# Side-chain changes in a minibinder against a Sphingomonadales alpha/beta fold hydrolase

An arginine that offered its backbone as a hydrogen-bonding partner marked the binding site on the target, an alpha/beta fold hydrolase from Sphingomonadales. It lay on a strand beside an alanine-rich helix, and a 64-residue minibinder was modelled across both. All structures and binding changes described here were computed predictions, and none was measured.

Target sequence: MSSAFMTVGSARLEFARWGGGVGLPILLLHEGLGSIKLWKEFPAMLASATGREVVAWSRMGHGWSDPDTTRREPDYMHREAALLSDVMDALGMERAHWFGHSDGASIALIGANMHPGRVASLTLEAPHVLVEDLTHSSIAEVAARFPQTDMGERMKRYHADPIALFDDWSAIWLDPRFRDWNIEGLLGGISAPALLIHGHDDQYGTLDQLDRIAAVLADTTRVELPDCRHSPHLDQQDAVIAAVCGFLNDKD

Starting binder sequence: MKVHMLDAGDGRTVIAFEVPDPKNPKKKDAYIVFLDSKGKIDATLLTQGDPELAKKVAERAAAQ

Structure prediction before any mutation:
């Protein structure tokens, strides 16, 4: 498999594009253990269904992007969000519809506050605005089991250094200083319309995340999906694509 | 009310439509409904809202 690469600051980051043509593109922001390959068939199917270009990149330390040699601190999502304007410039995008999954949804929320002229709409899939007890306990359980499973081996298909990535991800979510992380205070500055998507069986977050976002954002569309865990675009792909098509139909 | 229909890969049709909150029209629920190959409703409602309205809209879309 061949990947394309772009330079953002001093970092070399992998990216991929699907489709093309009509309207503003869709920019995908992957989850905490994600990469462009972990979107699976979803980007191609989304591009086909919407007629829009779909673009994804892997953040530093993910996929085959440059390693992140810094220790994650409680502001790591703010640091990622600050880069979004430069990422979009490197991709040739002035404005886009942002689709964020989990960590990527949190980064998209922060980024929409920092770069309001760059985002036409938000689709927030399994978003986090704070750390729930469920989130912390689920990650702690996965981290405790990780050395005794083949998960690290399976992750080699999707990352250059899956062990370092898993360690960074679990360390920040389990860091006592991150337990009080909360971005609700920035939500009032977001005017972009938002599609909010959550699975009823999500093992990392509850519908309280959607409730808190919808209480503050002015323009929201809410989708709750049965038989759906933390990755609705994989667990209920046709439903997610239909929701996004309907949501984006009059948004540019 | 906008209704969007897509073919699912398994022979079903998926329908999406938005229903605004009467008290605040910028707050909407998106209803996602699956129809089987015979046009019968095959899936549950995907959001909180008026399930009888969702059923009626889906049935009218299937009858067309």
């Amino acid at each position: 498999m061949s990947s394309a690469f772009m330079t953002v600051g001093s970092a070399r980051l992998e990216f991929a594009r699907w489709g093309g043509g009509v309207g503003l593109p869709i920019l995908l922001l992957h989850e905490g253990l994600g990469s462009i390959k972990l979107w699976k068939e979803f980007p191609a199917m989304l591009a086909s269904a919407t007629g829009r270009e779909v673009v994804a990149w892997s953040r530093m330390g993910h996929g085959w992007s440059d390693p992140d040699t810094t220790r994650r601190e409680p502001d790591y999502m703010h640091r990622e969000a600050a880069l979004l304007s430069d990422v979009m410039d490197a991709l040739g995008m002035e404005r886009a519809h942002w689709f964020g999954h989990s960590d990527g949804a949190s980064i998209a929320l922060i980024g929409a506050n920092m770069h309001p002229g760059r985002v036409a709409s938000l689709t927030l899939e399994a978003p986090h605005v704070l750390v729930e007890d469920l989130t912390h306990s689920s990650i702690a359980e996965v981290a405790a089991r990780f050395p005794q499973t083949d998960m690290g081996e399976r992750m080699k298909r999707y990352h250059a250094d899956p062990i370092a990535l898993f360690d960074d991800w679990s360390a920040i979510w389990l860091d006592p200083r991150f337990r009080d992380w909360n971005i609700e205070g920035l939500l009032g500055g977001i005017s972009a319309p938002a599609l909010l998507i959550h699975g009823h069986d999500d093992q990392y977050g509850t519908l309280d995340q959607l409730d808190r976002i919808a209480a503050v954002l002015a323009d929201t569309t809410r989708v709750e999906l049965p038989d759906c865990r933390h990755s609705p675009h994989l667990d209920q792909q046709d439903a997610v694509i239909a929701a996004v098509c309907g949501f984006l139909n009059d948004k540019d | 009310m906008k209704v969007h229909m897509l073919d699912a890969g398994d022979g079903r049709t998926v329908i999406a439509f938005e229903v605004p909150d009467p008290k605040n029209p910028k707050k909407k629920d998106a209803y996602i409904v699956f129809l089987d190959s015979k046009g019968k409703i095959d899936a549950t409602l995907l959001t909180q809202g008026d399930p009888e309205l969702a059923k009626k809209v889906a049935e009218r879309a299937a009858a067309q």

In the starting model, the binder's third strand and the preceding loop paired with the backbone of target Thr220 and Arg222. Side chains from all three binder strands rested on the target helix between Asp238 and Gly246. In each round, a script introduced mutations into the current lead, the best binder design up to that point.

## Round 1: p.Ala8Val + p.Ala16Ser + p.Lys28Arg

These three mutations, one on each binder strand, were predicted to boost binding. Val8 lay against target Asp238, as alanine had. Ser16 stayed on target Ala242 and added a hydrogen bond to its backbone. Arg28 preserved the lysine's backbone pairing and salt bridge to target Asp219, while gaining hydrogen bonds to target Thr221 and the Thr220 backbone. Binder Leu6 also reached target Ala49, and binder Lys27 left target Ala218.

The serine hydroxyl and the broad guanidinium group plausibly satisfied nearby polar atoms, although no mutation could be credited alone. All three were carried forward.

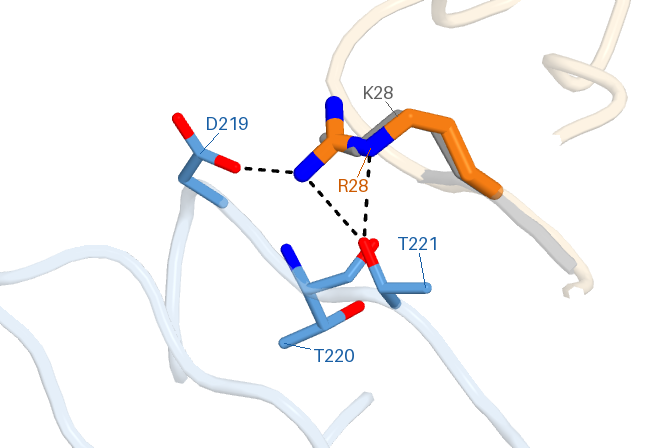
The p.Lys28Arg site, with the old side chain in gray, the new one in orange, and target Asp219, Thr220 and Thr221 in blue. The close-ups each come from a single predicted structure, whose polar contacts are dashed; the text follows the consensus of the predictions, so the two can differ.

## Round 2: p.Lys27His + p.Thr47Ile + p.Gln48Asp

This combination was predicted to diminish binding and was discarded. On the binder's third strand, Lys27 had hydrogen-bonded to the backbone of target Ala214 and Leu217, whereas the shorter histidine engaged target Thr220. In the binder loop, Thr47 had touched target Val223 and Glu224, and isoleucine instead covered His200 and Glu224 through Pro226. Asp48 lost the glutamine's hydrogen bond to target Glu224, perhaps through shorter reach and charge repulsion. The broader packing apparently did not offset the polar losses.

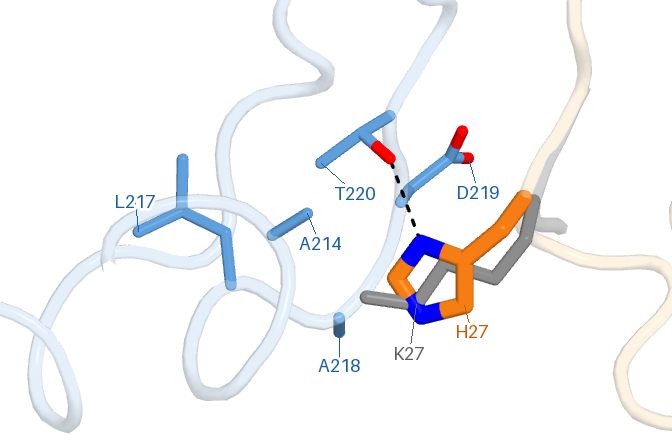
The p.Lys27His site with target Ala214, Leu217 and Thr220.

## Round 3: p.Lys26Ile + p.Lys27Met + p.Phe34Ile

Binding was predicted to diminish sharply with these mutations. The variant could not be placed reliably on the target, so its contacts were unknown. In the current lead, Lys26 lay beside target Asp219 and paired with the Thr220 backbone, Lys27 bonded to the backbone of target Ala214 and Leu217, and Phe34 rested on target Asp238. Hydrophobic replacements for the lysines may have suited that polar patch poorly, though the loss of the aromatic ring could also have mattered.

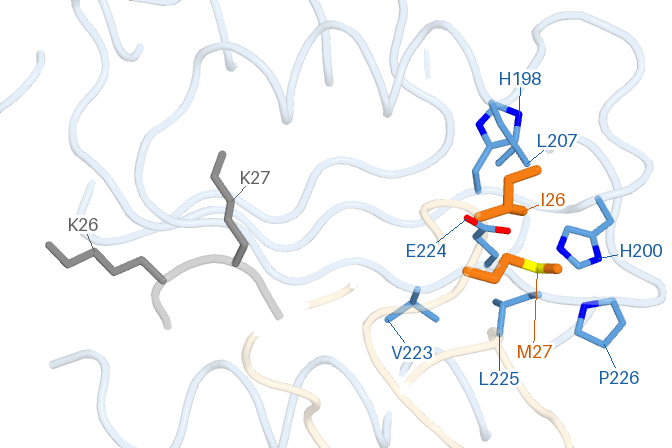
The p.Lys26Ile + p.Lys27Met mutations overlaid on the current lead's pose, with target His200, Val223 and Glu224.

## Round 4: p.Ser16Thr + p.Phe34Leu

Although chemically conservative, this pair was predicted to diminish binding greatly. No dependable arrangement of the complex emerged. Threonine retained a hydroxyl, but its extra methyl group may have crowded the place where binder Ser16 met target Ala242. Leucine lacked the flat face that binder Phe34 had presented to target Asp238. The two effects could not be separated, and neither mutation was kept.

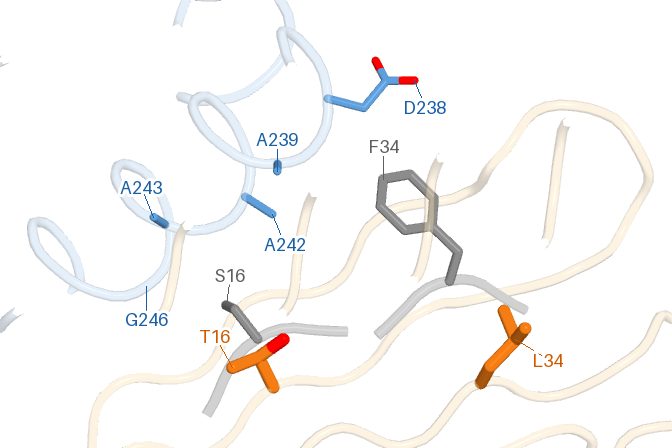
The p.Ser16Thr + p.Phe34Leu mutations overlaid on the current lead's pose, with target Asp238, Ala239 and Ala242.

## Round 5: p.Lys27Glu + p.Leu45Val

A charge reversal and a shorter loop side chain were together predicted to diminish binding severely, leaving the binder's position uncertain. A glutamate carboxylate could not donate the hydrogen bonds that binder Lys27 had made to the backbone of target Ala214 and Leu217, and nearby target Asp219 might have repelled it. Valine also offered less reach than binder Leu45, which had touched target Leu225 and Pro226.

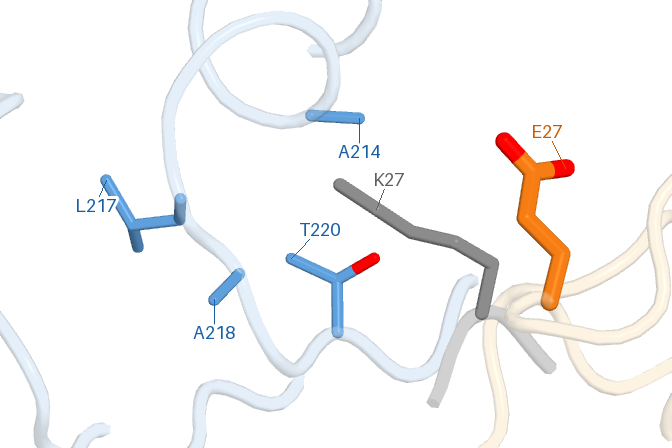
The p.Lys27Glu mutation superposed on the current lead's pose, with target Ala214, Leu217 and Ala218.

## Round 6: p.Leu6Lys + p.Leu45Asp + p.Gln48Asp

Introducing these three charged residues was predicted to diminish binding. On the binder's first strand, Leu6 had spanned target Ala49 and Ile241. Lysine stayed on Ala49 and hydrogen-bonded to its backbone, but gave up Ile241. Neither aspartate held a stable contact, so the binder loop lost Leu45's packing against target Leu225 and Pro226 and Gln48's bond to target Glu224. Reduced nonpolar coverage and added negative charge near that glutamate were plausible causes.

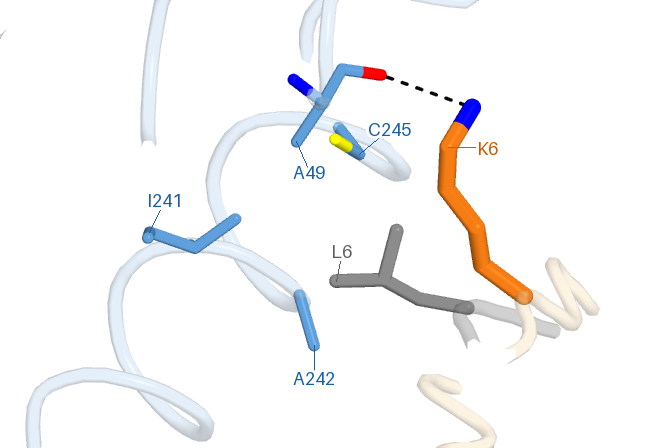
The p.Leu6Lys site with target Ala49, Ile241 and Cys245.

## Round 7: p.Ser16Asn + p.Leu46Glu

These mutations were predicted to diminish binding by a wide margin, and no trustworthy interface was obtained. Asparagine may have fitted poorly where binder Ser16 bonded to the backbone of target Ala242. Binder Leu46 had only grazed target His200 and Glu224, but a glutamate at this loop position could have brought like charges together. The round 1 design remained the current lead.

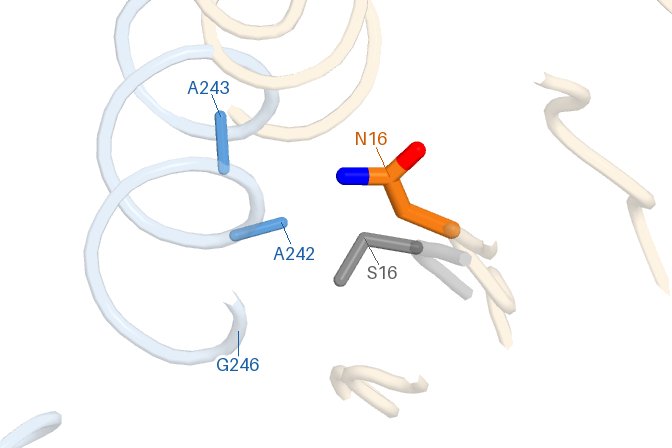
The p.Ser16Asn mutation superposed on the current lead's pose, with target Ala242, Ala243 and Gly246.

## Round 8: p.His4Phe + p.Met5Ala

Changing these neighbours on the binder's first strand was predicted to boost binding. His4 had lain against target Gly246 and Asn249, whereas Phe4 covered target Cys245 and Gly246. Binder position 5 had no lasting target contact before or after, and binder Ala30 gained packing against target Val223.

A nonpolar ring probably suited the helix surface left open by glycine, although an indirect contribution from Ala5 could not be excluded. Both mutations entered the current lead.

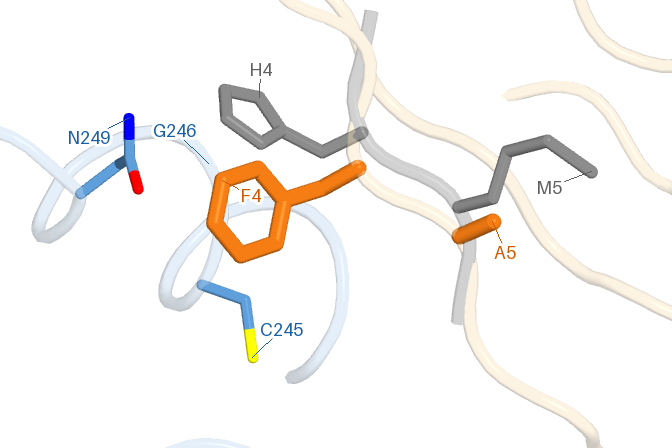
The p.His4Phe + p.Met5Ala sites with target Cys245, Gly246 and Asn249.

## Round 9: p.Asp29Leu + p.Ala30Ile

This third-strand pair was predicted to diminish binding steeply, and the model settled on no credible complex. Binder Asp29 had merely brushed target Thr221 and Arg222, while Ala30 paired with the target Arg222 backbone and lay against Val223. Added bulk or the lost charge might have disturbed the strand pairing, but there were no new contacts to confirm this.

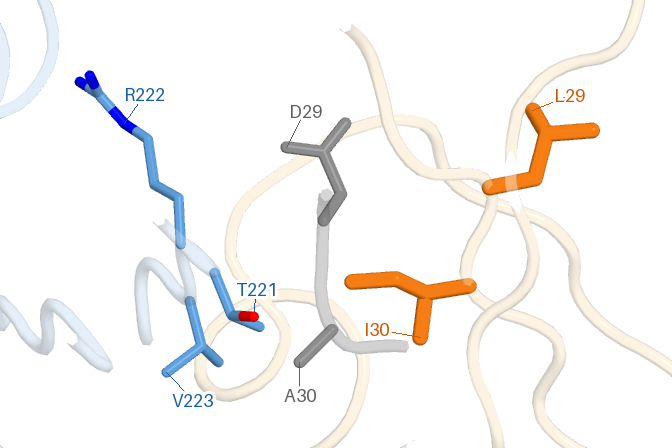
The p.Asp29Leu + p.Ala30Ile mutations overlaid on the current lead's pose, with target Thr221, Arg222 and Val223.

## Round 10: p.Ser16Gly + p.Ile32Lys + p.Leu45Trp

Together, these mutations were predicted to diminish binding heavily, with no reliable placement of the binder. Glycine removed the hydroxyl directed at target Ala242 and may have loosened the binder's second strand. Lysine put a charge where binder Ile32 had covered the nonpolar target residues Ala239 and Ala243. Tryptophan may have been too large for Leu45's place beside target Pro226. Any of these could have contributed.

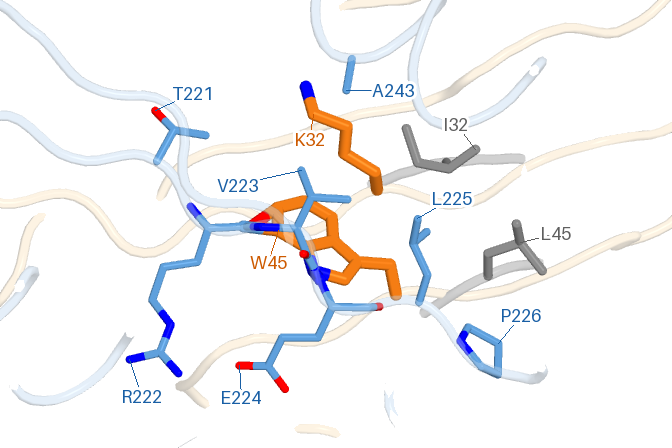
The p.Ile32Lys + p.Leu45Trp sites with target Val223, Leu225, Pro226 and Ala243.

## Round 11: p.Arg28Lys + p.Asp29His + p.Thr47Ser

Restoring the original lysine alongside two other mutations was predicted to diminish binding. Binder Lys28 kept the strand pairing and the salt bridge to target Asp219, but lacked arginine's additional hydrogen bonds to target Thr220 and Thr221. His29 remained peripheral. Binder Thr47 had by now packed against target His200 and Pro226 and hydrogen-bonded to Glu224, whereas serine scarcely reached Glu224. Binder Ser16 also lost its bond to target Ala242. This thinner polar network probably accounted for the decline.

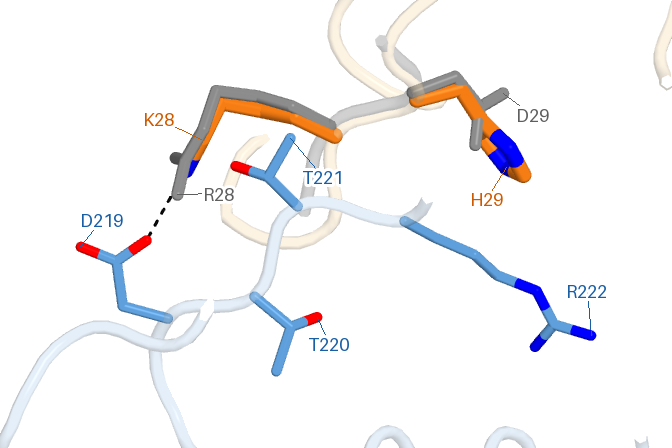
The p.Arg28Lys + p.Asp29His sites with target Asp219 through Arg222.

## Round 12: p.Asp29Leu + p.Ala30Ile + p.Thr47Ala

Relative to the current lead, this set was predicted to diminish binding. Binder Ile30 kept alanine's contacts and added target Thr221 and Ala243, while Leu29 only skimmed target Arg222. Ala47 lost the threonine's packing and hydrogen bonds. Elsewhere, binder Ser16 lost its bond to target Ala242, and binder Lys26 disengaged from target Asp219 and Thr220. These losses seemed to outweigh the added packing. The contacts did not explain why the same mutations at positions 29 and 30 had fared worse in round 9, with Thr47 intact.

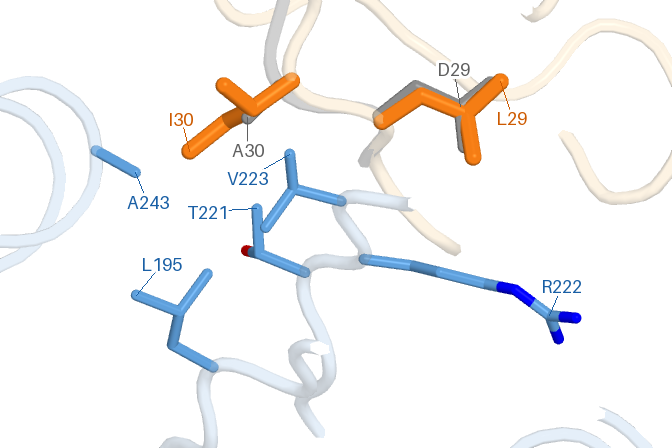
The p.Asp29Leu + p.Ala30Ile sites with target Thr221, Arg222, Val223 and Ala243.

## Round 13: p.Ala30Ile + p.Thr47Ala + p.Ala62Leu

Binding was also predicted to diminish with this trio. Binder Ile30 again reached target Thr221 and Ala243, but binder Ile32 lost Ala243, suggesting competition for the same surface. Ala47 touched target Glu224 without threonine's hydrogen bonds, and Arg28 lost its additional bond to the target Thr220 backbone. Position 62, in the binder's helix, made no persistent target contact as either alanine or leucine.

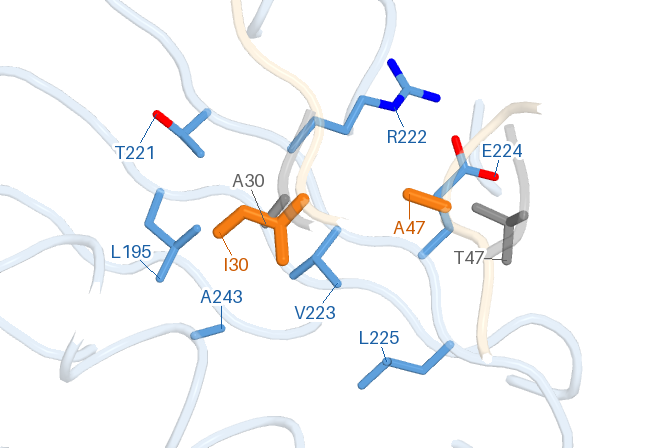
The p.Ala30Ile + p.Thr47Ala sites with target Thr221, Val223, Glu224 and Ala243.

## Round 14: p.Ala30Ile + p.Thr47Ala + p.Arg60Glu

The same pair, joined by a charge reversal in the binder's helix, was predicted to diminish binding. Neither Arg60 nor Glu60 engaged the target steadily. Ile30 packed as in the previous round and Ala47 disengaged, while binder Glu18 and Ile32 lost target Thr221 and Ala243, respectively. The larger residue at position 30 thus appeared to take over its neighbours' contacts, though its effect could not be separated from the loss of Thr47.

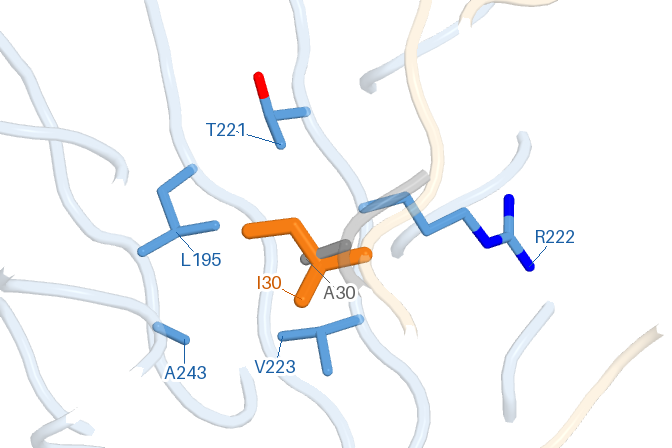
The p.Ala30Ile site with target Thr221, Val223 and Ala243.

## Round 15: p.Ser16Arg + p.Arg28Gln + p.Phe34His

These mutations were predicted to diminish binding drastically, and the bound geometry was unresolved. Arginine was probably too bulky for binder Ser16's place against target Ala242. Glutamine could not reproduce Arg28's salt bridge to target Asp219, and histidine offered target Asp238 a smaller, more polar ring than Phe34 had. The individual costs remained unknown.

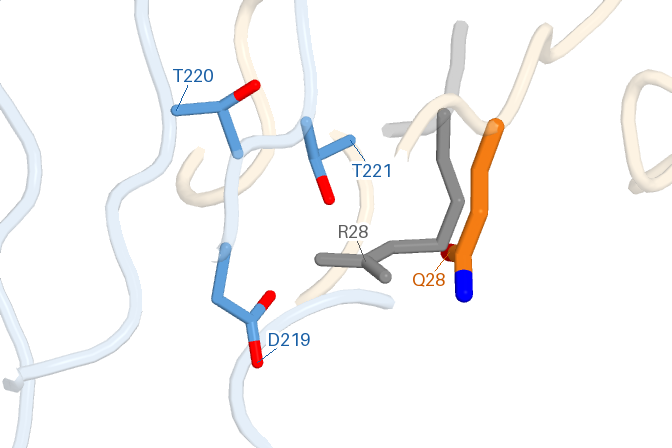
The p.Arg28Gln mutation superposed on the current lead's pose, with target Asp219, Thr220 and Thr221.

## Round 16: p.Leu6Tyr + p.Arg28Leu

With this pair, binding was predicted to diminish greatly, and no convincing complex was found. Leucine removed the charge and side-chain donors that binder Arg28 had directed at target Asp219, Thr220 and Thr221. Tyrosine may also have overfilled Leu6's space between target Ala49 and Ile241. Neither mutation was retained.

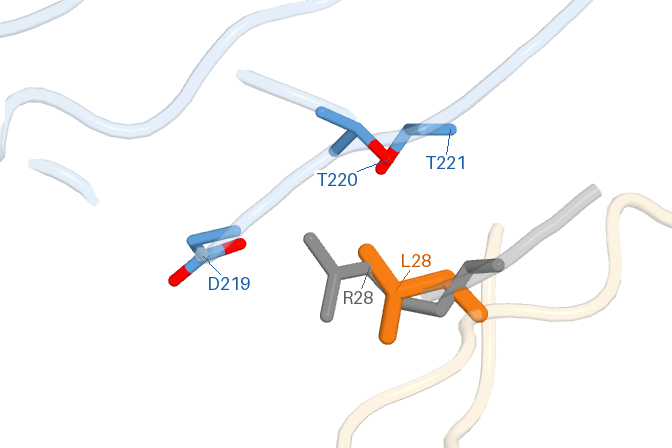
The p.Arg28Leu mutation overlaid on the current lead's pose, with target Asp219, Thr220 and Thr221.

## Final design: p.His4Phe + p.Met5Ala + p.Ala8Val + p.Ala16Ser + p.Lys28Arg

The best design combined the mutations of rounds 1 and 8. Together they were predicted to boost binding greatly over the starting binder, and the interface was modelled with confidence.

Final binder sequence: MKVFALDVGDGRTVISFEVPDPKNPKKRDAYIVFLDSKGKIDATLLTQGDPELAKKVAERAAAQ

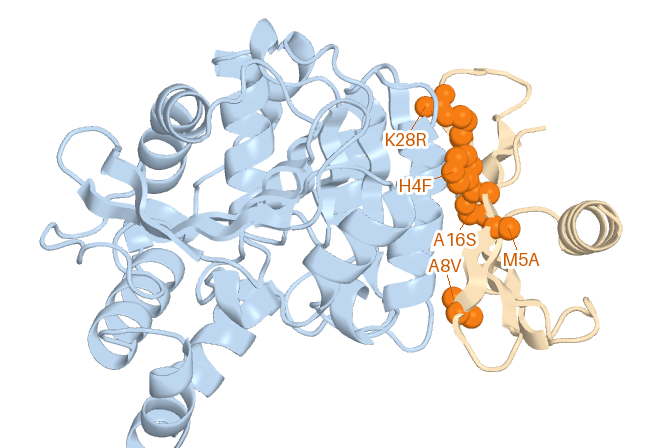
The whole final complex, with the target in pale blue, the binder in pale orange and the side chains that differ from the start as orange spheres.

## What the predictions favored at this site

Because mutations were always made in groups, preferences at single positions were inferences. The predictions favored a binder that paired its backbone at positions 26, 28 and 30 with target Thr220 and Arg222. Long, basic side chains suited this edge: Arg28 for target Asp219 through Thr221, and Lys27 for the backbone of target Ala214 and Leu217.

Against the target helix, they favored nonpolar binder residues (Phe4, Leu6, Val8, Val14, Ile32 and Phe34) around a small hydrogen-bond donor, Ser16. In the binder loop, Leu45 supplied packing on target Pro226, and Thr47 combined packing with hydrogen bonds to target Glu224. Binder Lys2 formed a salt bridge with target Asp250 but was never varied.

The predictions disfavored combinations that removed the positive charge at binder position 27 or 28, placed charges at 6, 32 or 45, or added acids near target Glu224. Sets that replaced Ser16, Phe34 or Thr47, or enlarged Ala30, also fell behind, even where the new side chain touched more of the target.